A cysteine lies amid the hydrophobic side chains of a largely helical site on a UBN2 domain-containing protein from rosids. To one side of it are a methionine and a phenylalanine, and to the other a stretch rich in lysine and arginine.

The target sequence, possibly a single domain of the protein, is: MSAIRDRNNELLLILKCKTMSEFQQYKDTFLARVMHRSDRNSSFWKEIFFSSLPHLFGEKVRNKIKQKYRGLIPYDNCTYGDLISEINAVGIELCNDLKLRKQIKRERLTSKRRIRRIL

The starting design is a 64-residue minibinder with three helices: SDEDKEKLLEAIDYYLEYEEMEESGEADEDEVEEVYDKAVDAFDEVDGNGDEIADLLKEVLENQ

The predicted pose of the binder on its target:
């Protein structure tokens, strides 16, 4: 019982990226470990690479790639470098969203202050 | 700078937390706004225009 549970726990714990602040360490560790495997370029390990990212971030990356390739992720035609480039593209999109939402937030707070002063 | 890179990733992480809270619908609106404000505050501490932000992200996400 404990040997099976220990193996499963090792698999679950080793390959997680809980926050994007940890991404560089996660990436370096994952790549160093996967490069020793004969199946390192399989779709399985490339999918694990994404699935260990923060949930919503990983989903955004997958959806972005699927939009480019008619609903598929062409893992067989992608390097890990290609996958990381898509991760960067999503990061840029989130920053652009932050800029936009910052403007909307500022307008909302300004309206709130005007209403309070009238009352 | 290394501080800008850390703040940029912090902003992204708070923004993802904000989105998770919004999708779940379980968090109080004041709690959701507080997390969103942390994301904006962290992002405001990063110097640069859009191109400089993109270069910083490339350094922390694509590069060593």
């Amino acid at each position: 019982m404990s040997a099976i549970r220990d193996r499963n726990n090792e698999l679950l714990l080793i390959l997680k990226c809980k926050t994007m602040s940890e991404f560089q360490q996660y990436k370096d560790t994952f790549l160093a470990r996967v490069m020793h495997r004969s199946d390192r370029n399989s779709s399985f390990w490339k999918e694990i690479f994404f699935s260990s990212l923060p949930h919503l971030f990983g989903e955004k990356v997958r959806n972005k790639i699927k939009q480019k390739y008619r609903g598929l992720i062409p893992y067989d035609n992608c390097t890990y470098g290609d996958l990381i480039s898509e991760i960067n593209a999503v990061g840029i999109e989130l920053c652009n969203d932050l800029k936009l939402r910052k403007q909307i937030k500022r307008e909302r707070l300004t309206s709130k202050r005007r209403i309070r002063r009238i009352l | 700078s290394d501080e800008d890179k850390e703040k940029l990733l912090e902003a992204i992480d708070y923004y993802l937390e904000y989105e998770e809270m919004e999708e779940s619908g379980e968090a109080d609106e004041d709690e959701v706004e507080e997390v969103y404000d942390k994301a904006v505050d962290a992002f405001d501490e990063v110097d640069g225009n859009g191109d400089e932000i993109a270069d910083l992200l490339k350094e922390v996400l694509e590069n060593q």

All structures and outcomes here are computed rather than measured, with each mutant judged by its predicted interface.

## Mutant 1: D13L

Binder D13, in helix 1, rests against target T19 and M20 and hydrogen-bonds to the M20 and S21 backbone and the S21 side chain. With leucine here, predicted binding is far weaker. The model finds no reliable placement for the binder, probably because leucine cannot supply those hydrogen bonds. The starting sequence remains the working design.

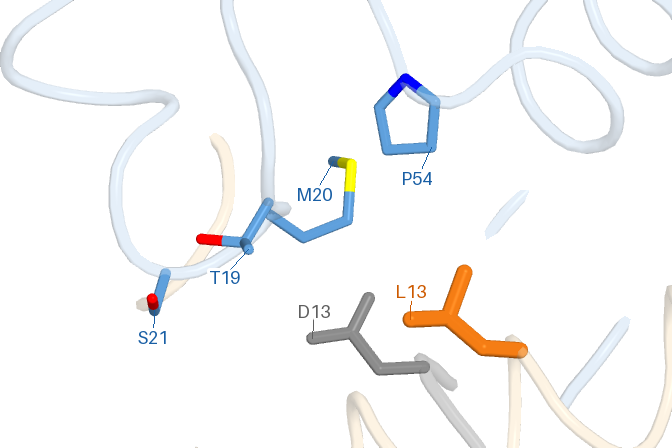
D13L beside target T19, M20 and S21, with the old side chain gray, the new one orange and target residues blue. In every panel, a dashed line is a polar contact in that particular model; the text counts only contacts that most of the models share.

## Mutant 2: L16V

One turn along, binder L16 touches target F57 and L94. The calculation disfavors valine. It keeps F57 but loses L94, suggesting that it is too short to fill this hydrophobic patch.

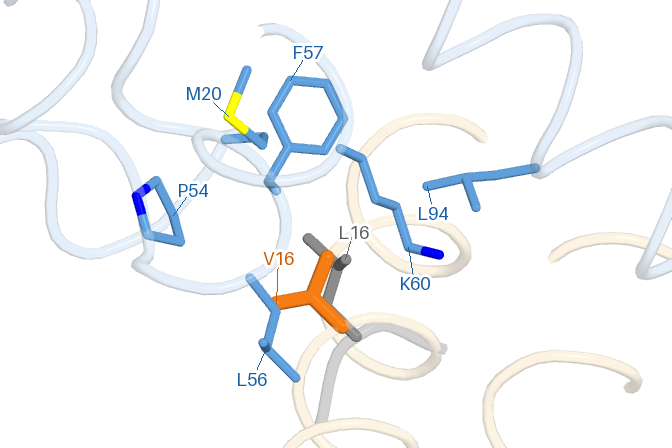
L16V among target L56, F57 and L94.

## Mutant 3: L9I

Binder L9, in helix 1, lies against target S21. The isoleucine mutant is more likely to bind, by the model, and becomes the working design. I9 reaches target M20 as well as S21, so its different branching may suit the methionine. Elsewhere, a hydrogen bond to target N88 passes from binder K58 to E62, and contacts with target C95 and L56 are trimmed.

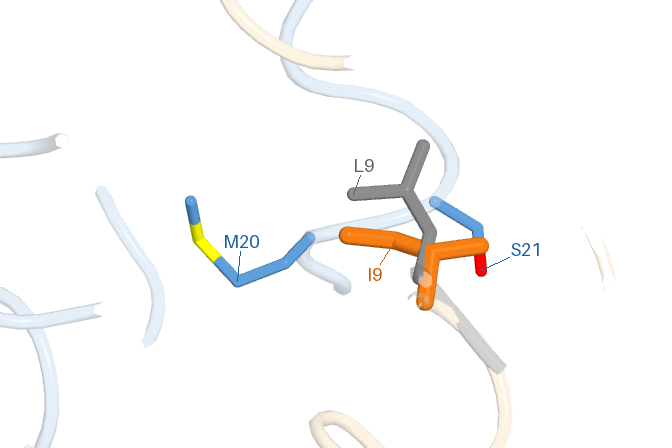
L9I next to target M20 and S21.

## Mutant 4: E19D

Binder E19, in helix 1, forms a salt bridge with target K60 while sitting near the like charge of target D97. Shortening it to aspartate makes predicted binding much weaker. D19 keeps the bridge and also touches target L56, so the contacts do not explain the loss.

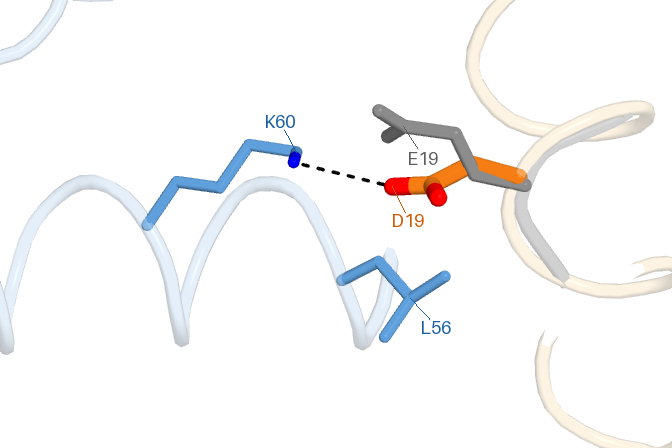
E19D with target L56 and K60.

## Mutant 5: L61A

In helix 3, binder L61 meets target F23 and N88. Alanine is strongly disfavored by the calculation. No dependable complex emerges, which suggests that the interface needs more nonpolar bulk here than a methyl group offers.

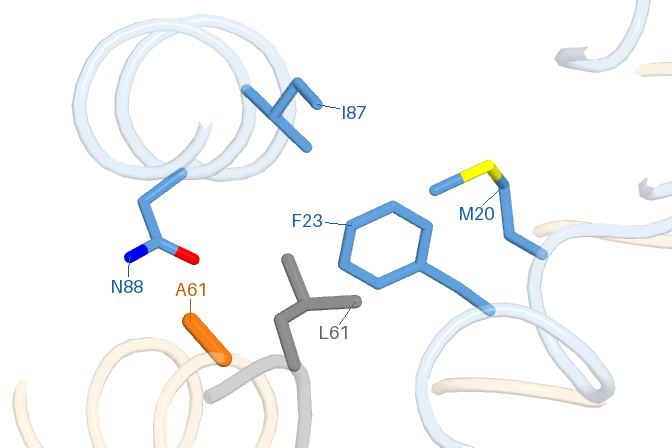
L61A, overlaid on the working design's pose, near target F23 and N88.

## Mutant 6: Y36D

Binder Y36, in helix 2, leans on target R101. Predicted binding is about the same with aspartate. D36 makes salt bridges to target R101 and K105, but binder Y15 loses its hydrogen bond to R101 and binder E62 its bond to target N88. The gains and losses may cancel, and the working design keeps tyrosine.

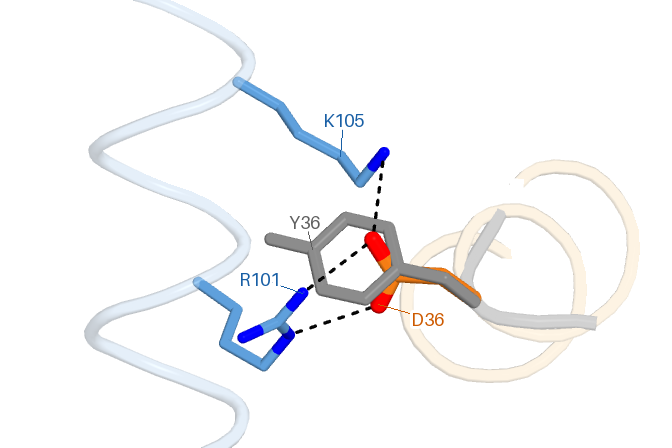
Y36D facing target R101 and K105.

## Mutant 7: D13T/L16M/K58V

Binder D13 hydrogen-bonds to target M20 and S21, binder L16 contacts target F57 and L94, and binder K58, in helix 3, only grazes target N88. The triple mutant is far less likely to bind, by the model. Its position on the target is uncertain. Losing the aspartate is a plausible cause, given D13L, but the three effects cannot be separated.

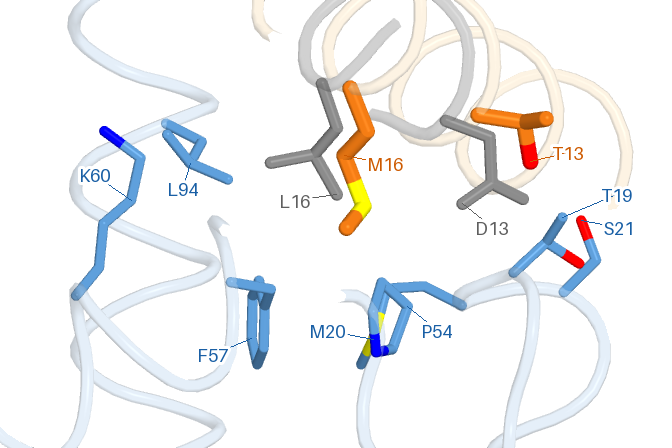
D13T and L16M, overlaid on the working design's pose, with target M20, S21, F57 and L94.

## Mutant 8: L61N

Asparagine replaces binder L61, against target F23 and N88, with a polar side chain of similar size. Predicted binding falls sharply. As with alanine, the model cannot settle on a complex, so size without hydrophobic character appears insufficient.

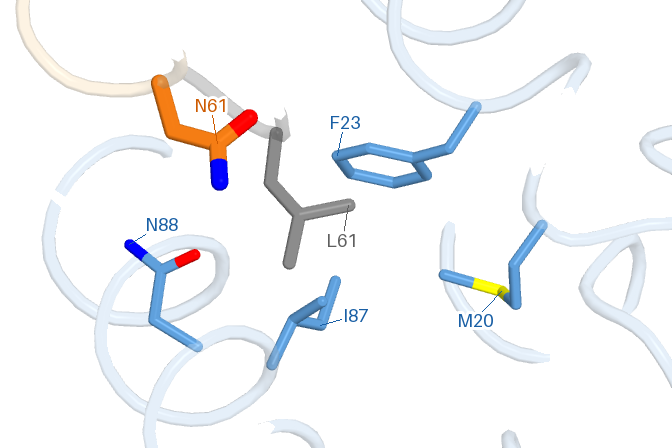
L61N, overlaid on the working design's pose, near target F23, I87 and N88.

## Mutant 9: V40L

Binder V40, in helix 2, touches target K102 and K105. The calculation favors leucine, which joins the working design. L40 lies against target R101 and K105, although a salt bridge from binder D41 to K105 disappears. Lysine and arginine have long nonpolar stems, and leucine may cover them better than valine does.

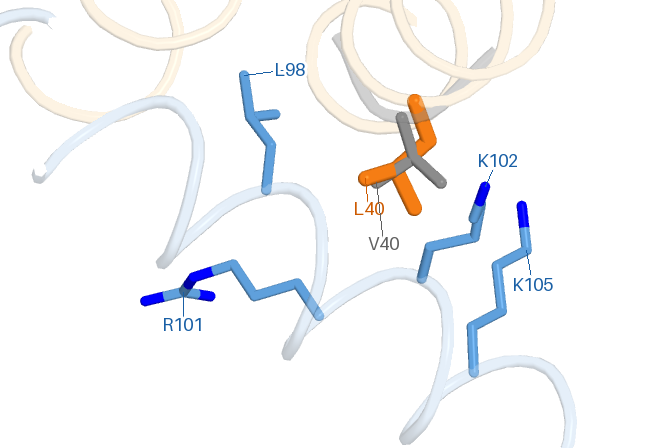
V40L among target L98, R101, K102 and K105.

## Mutant 10: Y36M/G50D/L61F

Binder Y36 contacts target R101, binder G50 in helix 3 has no lasting partner, and binder L61 contacts target F23 and N88. Together the mutations give stronger predicted binding, and all three are carried forward.

M36 stays on R101, D50 forms a salt bridge with target K99, and F61 adds target M20 and I87 to the leucine's contacts. Binder Y15 also switches its hydrogen bond from target R101 to D97. Both the fuller packing and the new charge pair could help, but neither is tested alone.

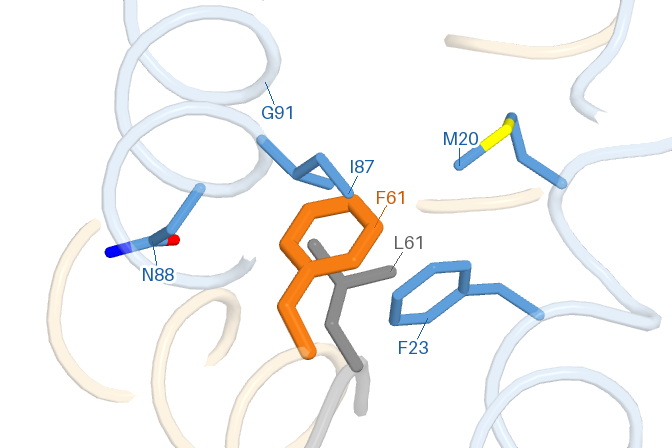
L61F among target M20, F23, I87 and N88.

## Mutant 11: Y15W/F61Y/E62I

Binder Y15, in helix 1, lies across target L94, D97 and L98 and hydrogen-bonds to D97. Binder F61 sits among target M20, F23, I87 and N88, and its neighbor E62 touches target I84. This combination is less likely to bind, by the model. W15 reaches target R101 but gives up L94 and the hydrogen bond, Y61 keeps the same neighbors, and I62 moves to N88. The lost bond or a hydroxyl in nonpolar surroundings may contribute.

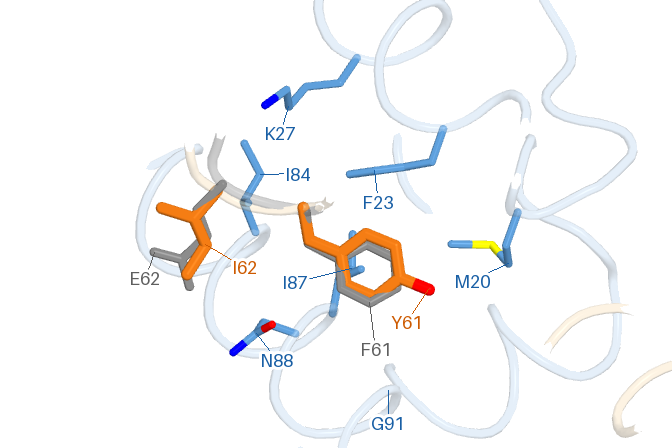
F61Y and E62I with target F23, I84, I87 and N88.

## Mutant 12: L16K

In the working design, binder L16 now rests on target L56 and F57. Lysine makes predicted binding far weaker. It leaves both for target P54, and binder D13 loses its hydrogen bond to the target S21 backbone. A charge seems poorly tolerated in this hydrophobic patch, particularly with target K60 nearby.

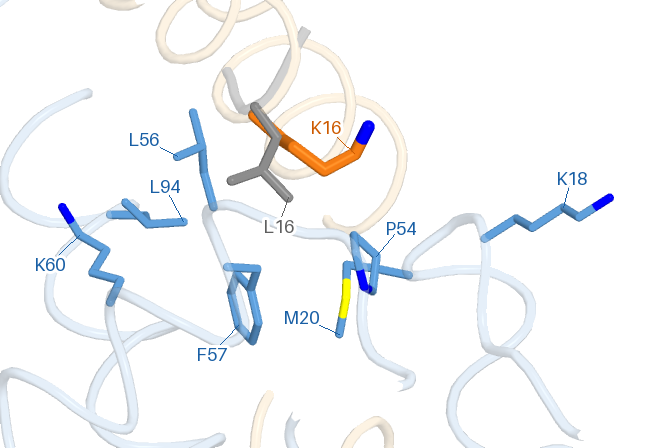
L16K near target P54, L56, F57 and K60.

## Mutant 13: D37N

Binder D37, in helix 2, forms a salt bridge with target K105. The calculation shows no clear preference between aspartate and asparagine. N37 hydrogen-bonds to the same lysine, apparently an adequate substitute for the charge pair. D37 is retained.

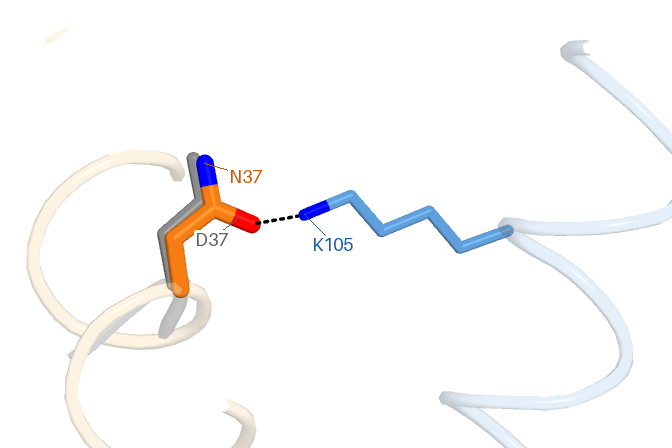
D37N beside target K105.

## Mutant 14: A11V

Binder A11, in helix 1, makes only glancing contact with target L98. Valine is disfavored by the calculation. It engages L98 no more firmly, while binder I12 loses target C95 and binder L40 loses target K102. Some other contacts form, but the extra bulk may disturb neighboring packing.

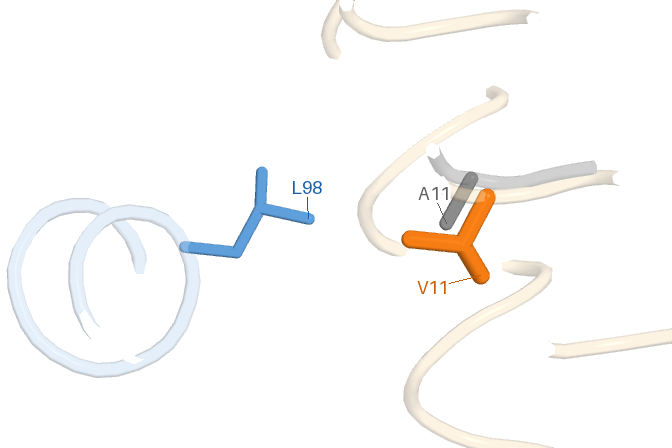
A11V beside target L98.

## Mutant 15: F61Y

This mutation adds just a hydroxyl to binder F61, which lies among target M20, F23, I87 and N88. The mutant is much less likely to bind, by the model. Y61 touches the same residues, so its contacts alone do not explain the drop, although burying a polar group may be costly. The penalty exceeds that of mutant 11, suggesting that the accompanying mutations there partly offset it.

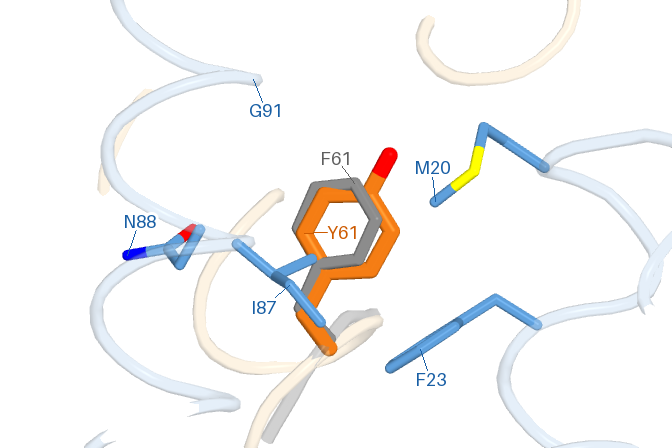
F61Y among target M20, F23, I87 and N88.

## Mutant 16: Y18A/D44N/I53F

Each helix receives a mutation. Binder Y18 touches target R101, binder D44 forms a salt bridge with target K102, and binder I53 rests on target C95. Predicted binding weakens. N44 still holds K102 through a hydrogen bond, but neither A18 nor F53 maintains contact with the target. The lost packing is a likely cause, though each mutation's share is unknown.

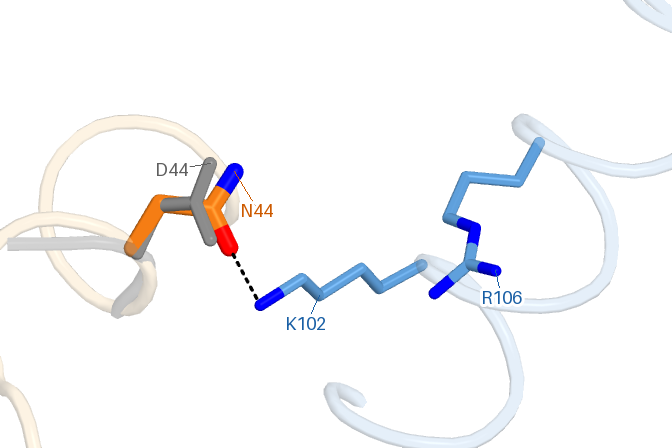
D44N near target K102 and R106.

## Mutant 17: I9Y/A11L/Y15R

Along helix 1, binder I9 contacts target M20 and S21, binder A11 brushes target L98, and binder Y15 covers target L94, D97 and L98. The calculation strongly disfavors this set.

The binder shifts on the target. Y9 meets target M20, F23 and Q24 and hydrogen-bonds to N88, L11 reaches target C95, and R15 pairs with D97 but approaches the positive target R101. Meanwhile, binder F61 loses M20 and F23, and binder D50 loses its salt bridge. The new side chains may gain their contacts by displacing more useful ones.

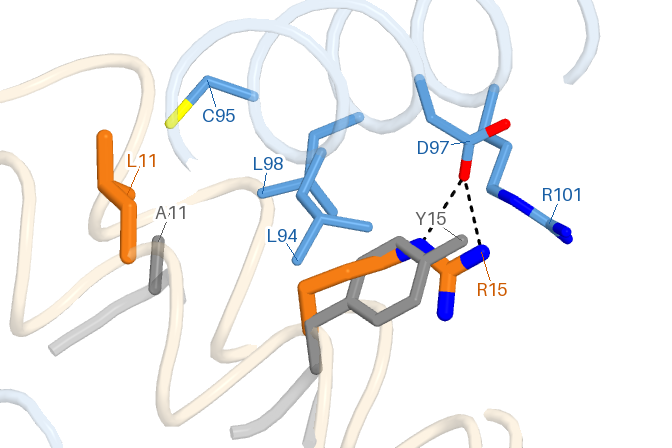
A11L and Y15R with target C95, D97, L98 and R101.

## Mutant 18: L16F

An aromatic ring replaces binder L16 against target L56 and F57. By the model, the mutant is less likely to bind. F16 keeps both partners and adds target K60 and L94, while binder I12 loses target C95. The ring may be too bulky for a comfortable fit, despite its wider reach.

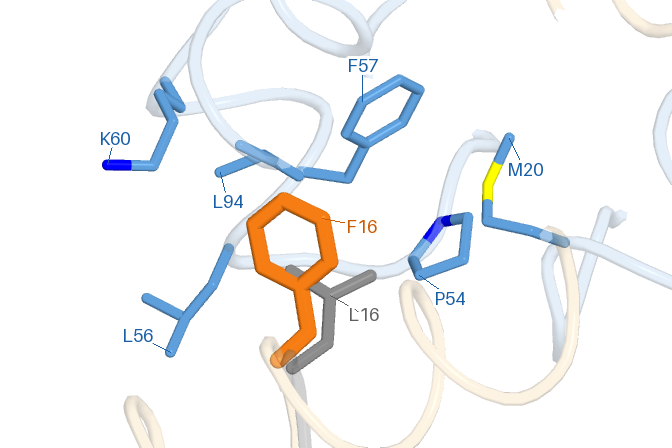
L16F among target L56, F57, K60 and L94.

## What the target wants

The best design overall is mutant 10, which carries L9I/Y36M/V40L/G50D/L61F relative to the start. Its predicted binding is far stronger than that of the starting design, and its interface is modelled with confidence.

Its sequence is: SDEDKEKLIEAIDYYLEYEEMEESGEADEDEVEEVMDKALDAFDEVDGNDDEIADLLKEVFENQ

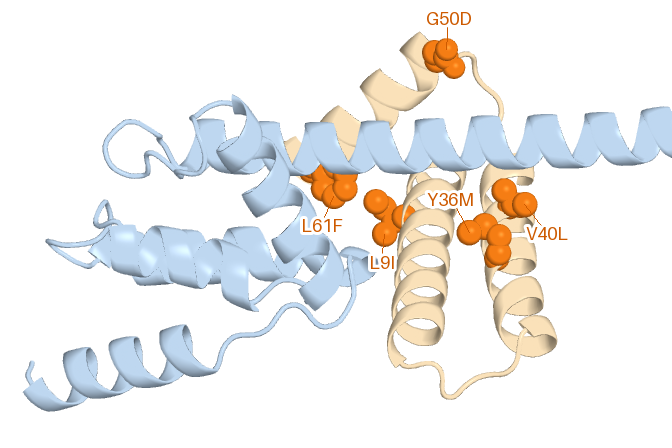
The whole final complex, with the target pale blue, the binder pale orange and side chains that differ from the start as orange spheres.

On binder helix 1, the predictions favor aspartate at 13 to hydrogen-bond with the target backbone at M20 and S21, and isoleucine at 9 alongside it. Position 16 prefers leucine to smaller, aromatic or positively charged alternatives against target L56 and F57. At 19, glutamate is much preferred to aspartate opposite target K60.

On helix 3, they favor a large nonpolar side chain at 61, with phenylalanine in the best design contacting target M20, F23, I87 and N88. Binder I12, F43, I53 and L57 bring all three helices around target C95, while binder Y15 covers target L94 and L98.

Along the target's basic stretch, leucine is favored over valine at binder position 40. Binder D37, D44 and D50 pair with target K105, K102 and K99, respectively, although adding a charge at 36 or removing one at 37 makes little predicted difference.

The calculations argue against replacing binder D13, putting small or polar residues at 61 (even tyrosine), and enlarging binder A11. They also show that extra contacts need not strengthen predicted binding, especially when existing packing is lost in exchange.